User: The target is the ribonuclease P protein component.

Target sequence: MRVRNAPGFRAAYDAGVSVRTGPLVVYACPAPPGVVDGPRLGLSVPRRVGNAVRRNRVKRRLREAFRLERPDLPRGYDLVVNVRPHVPLTVPEYRQRLMRAAETLDQRWTKRLRAREPDEPSEPDGRPGR

Starting nanobody, numbered sequentially: QVQLVESGGGLVQAGGSLRLSCAASGYTSGIKRYGWFRQAPGKEREGVAAMYTGGDLTLYADSVKGRFTISRDKGKNTVYLQMDSLKPEDTATYYCAAAYSYFGYGGYDHWGQGTQVTVSS

A model of the two together, with the target as the first chain:
């Protein structure tokens, strides 16, 4: 997957919900409903991260980490990862950082939306949905 | 238990407008998200619009952005889809859906039976 500035990047940056985990700054925003169910990934790996070989290694490992982790990530987001200068991490470490970041971002989005509910339910009727 | 009933579908000429309604009844106080989906014959169901009860956040598929508007009447537990500048490609059965979660691992928990929209050229 090639990293580009796209409408999804702008939406994620404008929402202002992000977390830093080591060399990664991860942004999240709700994904458009016409997109596949599950998170999408945008990568920004600027030249200051390293030469082309290093940048491509980081991109490849992050994309692989995302592919492997995606089934376990919170759904309904576009994720944008801004990469800071660092020695490339292993795929397992990128997986762990992506998972932790995504969980934190999901909690923040949930809290943000819940705090803006005009009328919180007091008690459900107690019946499970089907 | 939530029940969702769509209405407002019909036949319309290209360039015309329709407004779909989705009446929610039963346990509605826990709903966090509403969505509109559509399915044309021989095609997969696709998301069209979504709305989150917190923050009045709305989202649209690229194919309908600028033409369709999702909205909600909180007092009536009714969600609307205003469809303007309709195209023959918008012909489909439209479904309303609701979820008790904003995000996370669940999809939409409840679905309506659908309402037909046909756009003639």

Every structure and binding outcome here is a computed prediction, not a measurement. What do the binder changes G106→H and D109→E do?

Model: The mutant ranks higher and becomes the best design so far. Neither CDR3 position has a steady contact beforehand. H106 now grazes target R75, while E109 still has no lasting partner. These contacts hardly explain the gain, and neither change can take sole credit.

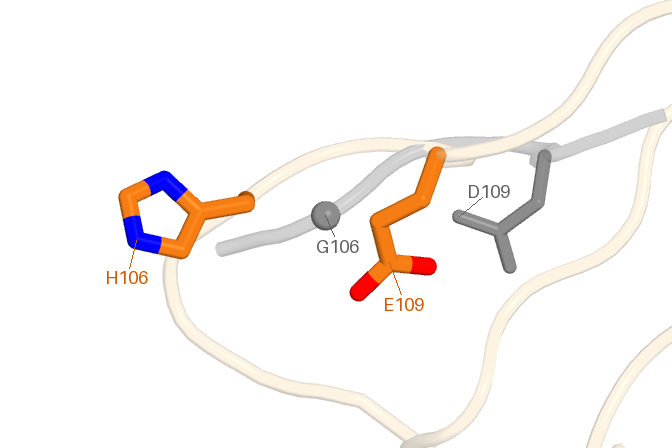
G106→H and D109→E, with old side chains gray and new ones orange; target residues, blue in close-ups, are too distant to appear. The close-ups each come from a single predicted structure, whose polar contacts are dashed; the text follows the consensus of the predictions, so the two can differ.

User: Building on that, what about Y52→F with G55→F?

Model: That is a large predicted loss. In CDR2, Y52 rests on target L113, and G55 shares a backbone hydrogen bond with target R116. The mutant cannot be placed reliably, so either the missing hydroxyl or the bulk replacing glycine could be responsible.

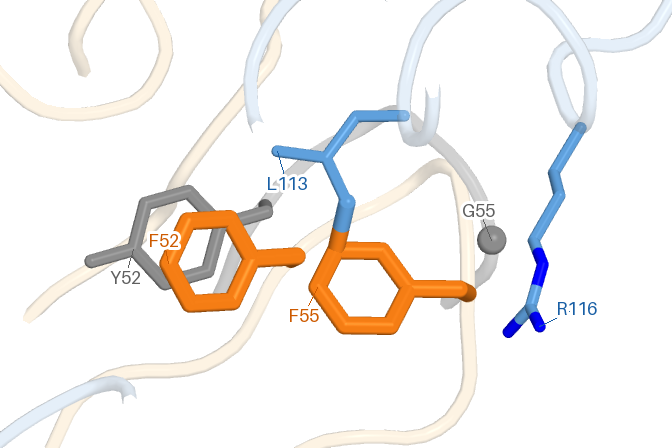
Y52→F and G55→F beside target L113 and R116.

User: And Y102→K with G107→W?

Model: This mutant ranks far lower. In CDR3, Y102 lies against target T110, L113, R114 and E117 and hydrogen-bonds to E117, while G107 just brushes target R75. No dependable complex emerges. Lysine may cover the helix poorly, or tryptophan may not fit.

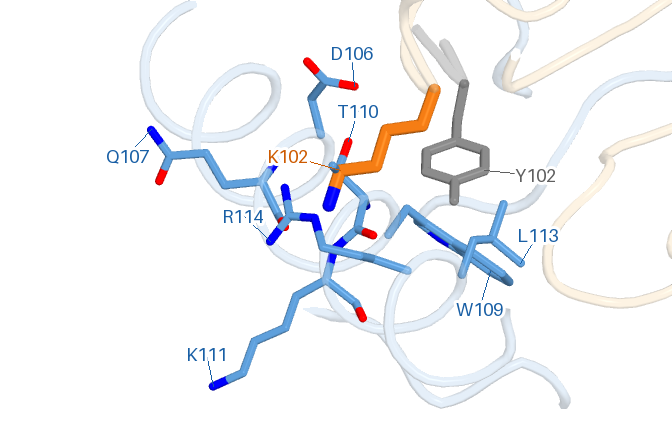
Y102→K overlaid on the earlier pose, with target W109, T110, L113 and R114.

User: What does Y105→D do?

Model: It is expected to give a weaker binder. The CDR3 tyrosine packs against target D72, L73 and P74, whereas the short aspartate only skims R75. Binder T53 and G54 also lose their hydrogen bonds to target E117, and a new salt bridge from binder K32 to E117 apparently fails to compensate.

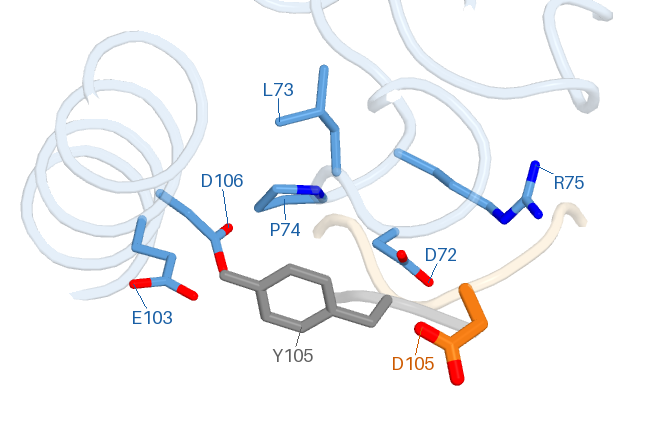
Y105→D near target D72, L73, P74 and R75.

User: How about Y52→G with Y105→F?

Model: The predicted loss is large, with no trustworthy binding arrangement. Glycine removes the ring that meets target L113, while phenylalanine keeps a ring for target D72 through P74. The first change is chemically more drastic, but their effects are not separated.

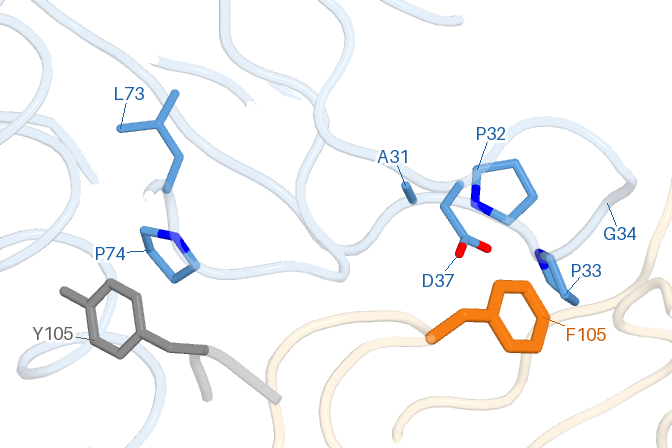
Y105→F overlaid on the earlier pose, with target P32, P33, L73 and P74.

User: What happens with G104→W?

Model: It ranks far lower. This CDR3 glycine hydrogen-bonds to target R75, backbone to backbone, and the mutant's placement is uncertain. Such a close approach may leave no room for tryptophan, or may need a backbone shape that glycine adopts easily.

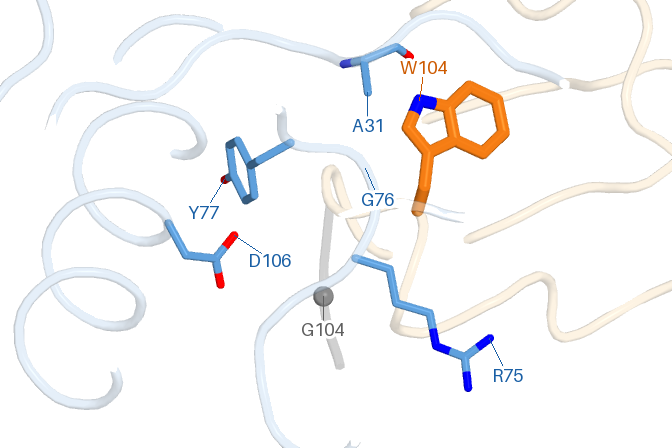
G104→W overlaid on the earlier pose, with target R75, G76 and Y77.

User: And Y102→K with F103→Y?

Model: The mutant is expected to be a much weaker binder, and its contacts cannot be read reliably. Binder F103 normally nestles among target P30, G76, Y77, W109 and L113. A hydroxyl may suit that largely hydrophobic patch poorly, but losing the binder's Y102 ring could also explain the result.

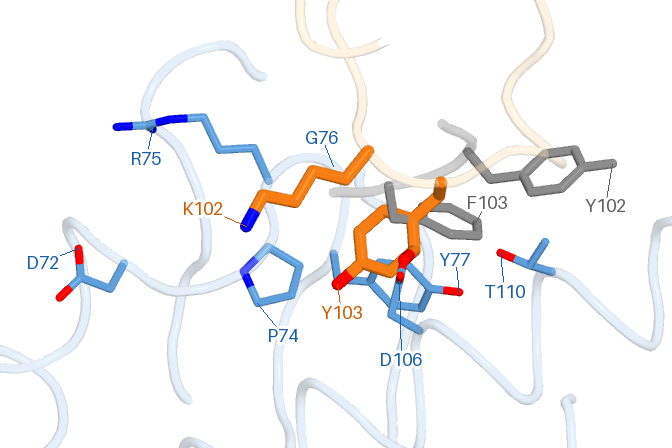
Y102→K and F103→Y with target R75, G76, Y77 and T110.

User: What about G54→K with L59→I?

Model: This CDR2 pair brings a large predicted loss. The G54 backbone hydrogen-bonds to target E117, and L59 lies on target P30 and P32. The mutant has no convincing fit. Lysine might distort the turn, or isoleucine's branching might disturb packing against the prolines.

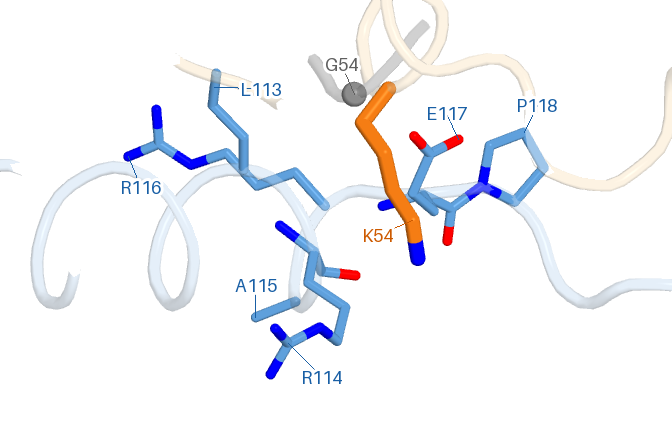
G54→K overlaid on the earlier pose, with target L113 through P118.

User: How does A50→L fare?

Model: It is a predicted gain, and joins H106 and E109 in the best design so far. The CDR2 alanine scarcely reaches target P33, while leucine packs against it. That fuller hydrophobic contact seems to outweigh binder L57 losing touch with target P30.

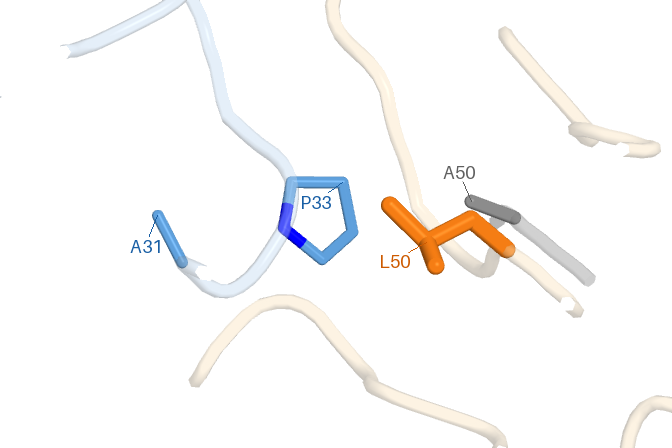
A50→L beside target A31 and P33.

User: What about Y105→K?

Model: It ranks about the same, so tyrosine stays. Lysine gives up the packing on target D72, L73 and P74, but hydrogen-bonds to the D72 backbone and keeps a backbone bond to target R75. Binder G104 loses its own bond to R75. The trades may roughly cancel.

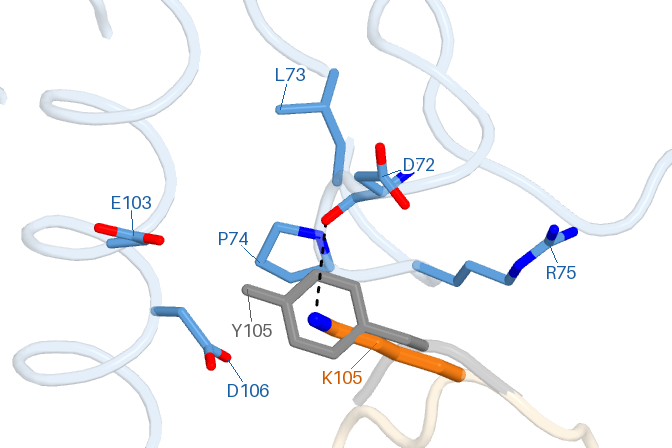
Y105→K near target D72, L73, P74 and R75.

User: And G104→L?

Model: A much weaker binder is expected. As with tryptophan, replacing the glycine that bonds to target R75 leaves no reliable complex. Both single changes suggest that this position cannot accommodate bulk.

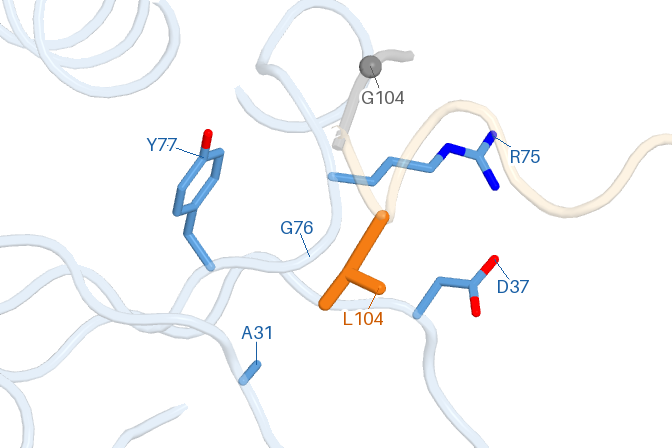
G104→L overlaid on the earlier pose, with target R75, G76 and Y77.

User: What do Y52→W and T53→D do together?

Model: They rank far lower, with no credible placement. Y52 contacts target L113, and its CDR2 neighbor T53 hydrogen-bonds to target E117. Tryptophan may be too large, and aspartate could repel the glutamate that threonine's hydroxyl suits.

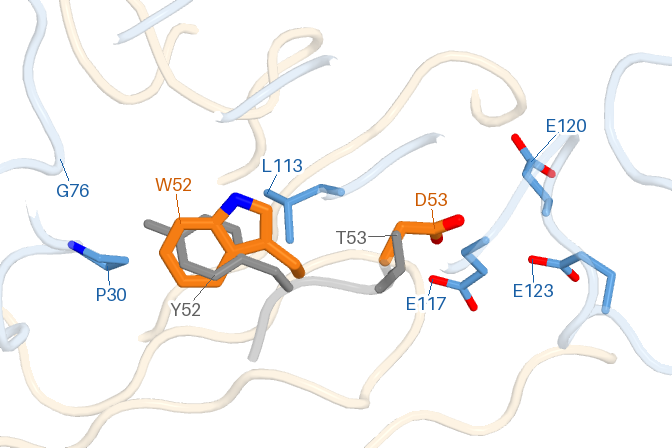
Y52→W and T53→D with target P30, L113, E117 and E120.

User: How about G54→L with F103→N?

Model: That is a large predicted loss, and the binding geometry is unresolved. Leucine might disturb the G54 backbone bond to target E117. Small, polar asparagine is also unlikely to replace phenylalanine against target Y77, W109 and L113. Either could be the cause.

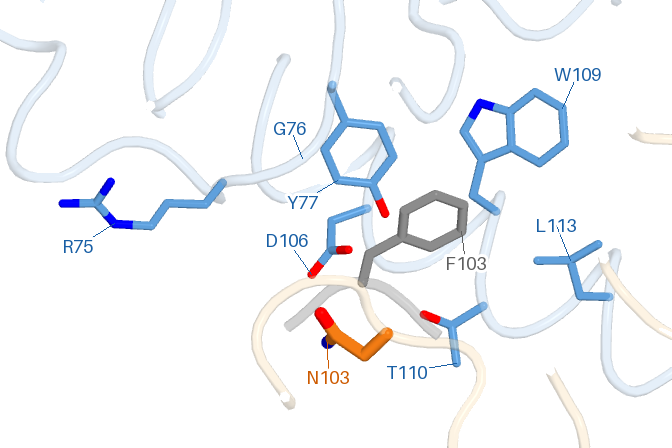
F103→N with target Y77, W109 and L113.

User: What does G55→E do?

Model: The mutant ranks lower. In place of glycine's backbone bond to target R116, glutamate forms salt bridges with target R112 and R116 and packs against L113 and R116. However, binder G54 loses its bond to target E117. The turn's backbone geometry may matter more than added charge pairs.

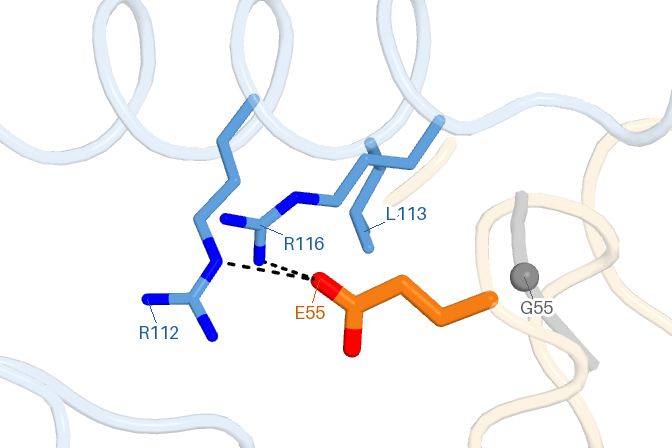
G55→E beside target R112, L113 and R116.

User: What about Y105→D, now with L50 present?

Model: It is expected to be a stronger binder, and becomes the best design so far. Aspartate again gives up the packing on target D72 through P74 and only grazes R75. This time, binder Y52 gains contact with target P30, and binder H106 settles against target R75 and G76. Only A50→L distinguishes the two backgrounds, so leucine may let the loops seat differently once the tyrosine is gone.

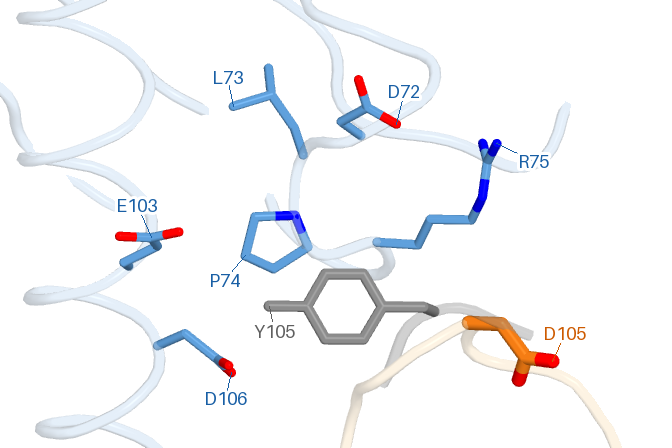
Y105→D with target D72, L73, P74 and R75.

User: And H106→T?

Model: It ranks far lower. Histidine covers target R75 and G76, while threonine reaches only R75. Binder framework residues E46 and G47 lose their contacts with target V35 and G34. Binder T53 loses its bond to target E117, though binder K32 gains a salt bridge there. Histidine may therefore help position the wider interface.

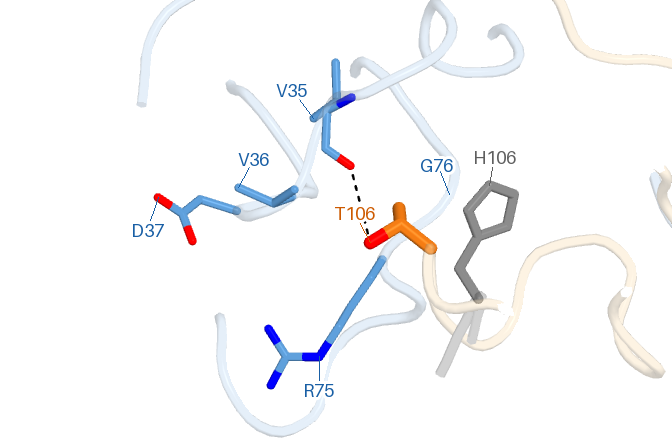
H106→T with target V35, R75 and G76.

User: What about L59→R with F103→I?

Model: The predicted loss is large, and local contacts do not explain it. Arginine retains target P30 and P32 and adds a hydrogen bond to the P30 backbone, isoleucine keeps phenylalanine's partners, and binder L57 gains packing. The cost may lie elsewhere: binder E46 and G47 release target V35 and G34, and binder Y102 stops packing against target E117.

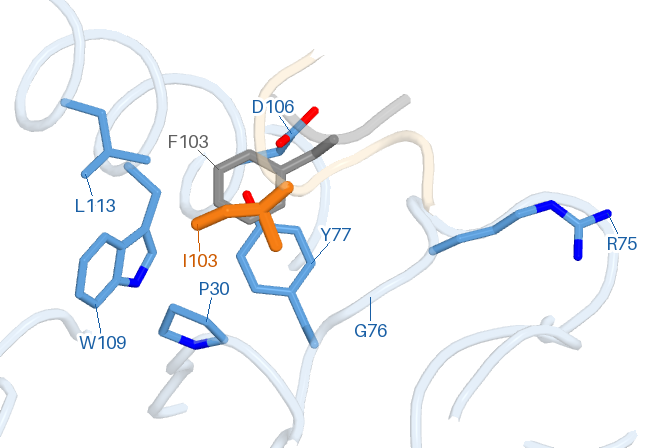
F103→I with target P30, Y77, W109 and L113.

User: Which design is best overall, and what does this target want?

Model: The design carrying A50→L, Y105→D, G106→H and D109→E ranks far higher than the start, with a confidently predicted interface.

Final sequence: QVQLVESGGGLVQAGGSLRLSCAASGYTSGIKRYGWFRQAPGKEREGVALMYTGGDLTLYADSVKGRFTISRDKGKNTVYLQMDSLKPEDTATYYCAAAYSYFGDHGYEHWGQGTQVTVSS

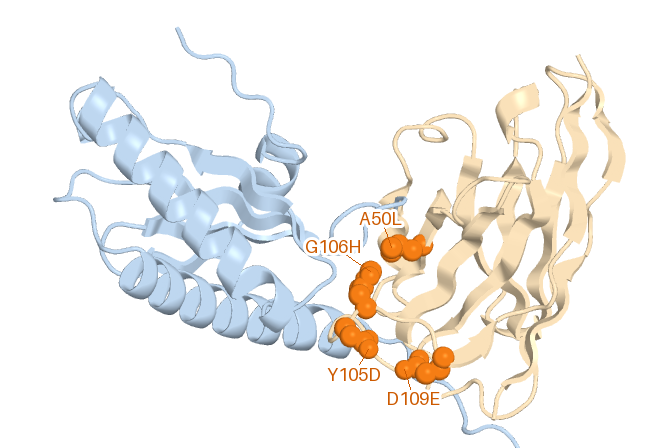
The final complex, with the target pale blue, the binder pale orange and side chains that differ from the start as orange spheres.

The predictions favor an aromatic core: binder Y102 along the target helix, F103 among target P30, Y77, W109 and L113, and Y52 against target P30 and L113. These three change only in paired mutants, so their individual importance is inferred. Around them, binder leucines 50 and 59 cover the target's prolines, T53 offers a hydroxyl to target E117, and H106 lies on target R75 and G76. Framework E44, E46 and G47 hold the target loop at G34 and V35.

The predictions also favor glycine at binder positions 55 and 104, and probably 54, where the backbone makes the hydrogen bonds. They disfavor bulk at those sites, threonine at 106, and extra contacts that come at the expense of existing ones. Position 105 depends on its context, with aspartate favored only once leucine occupies position 50.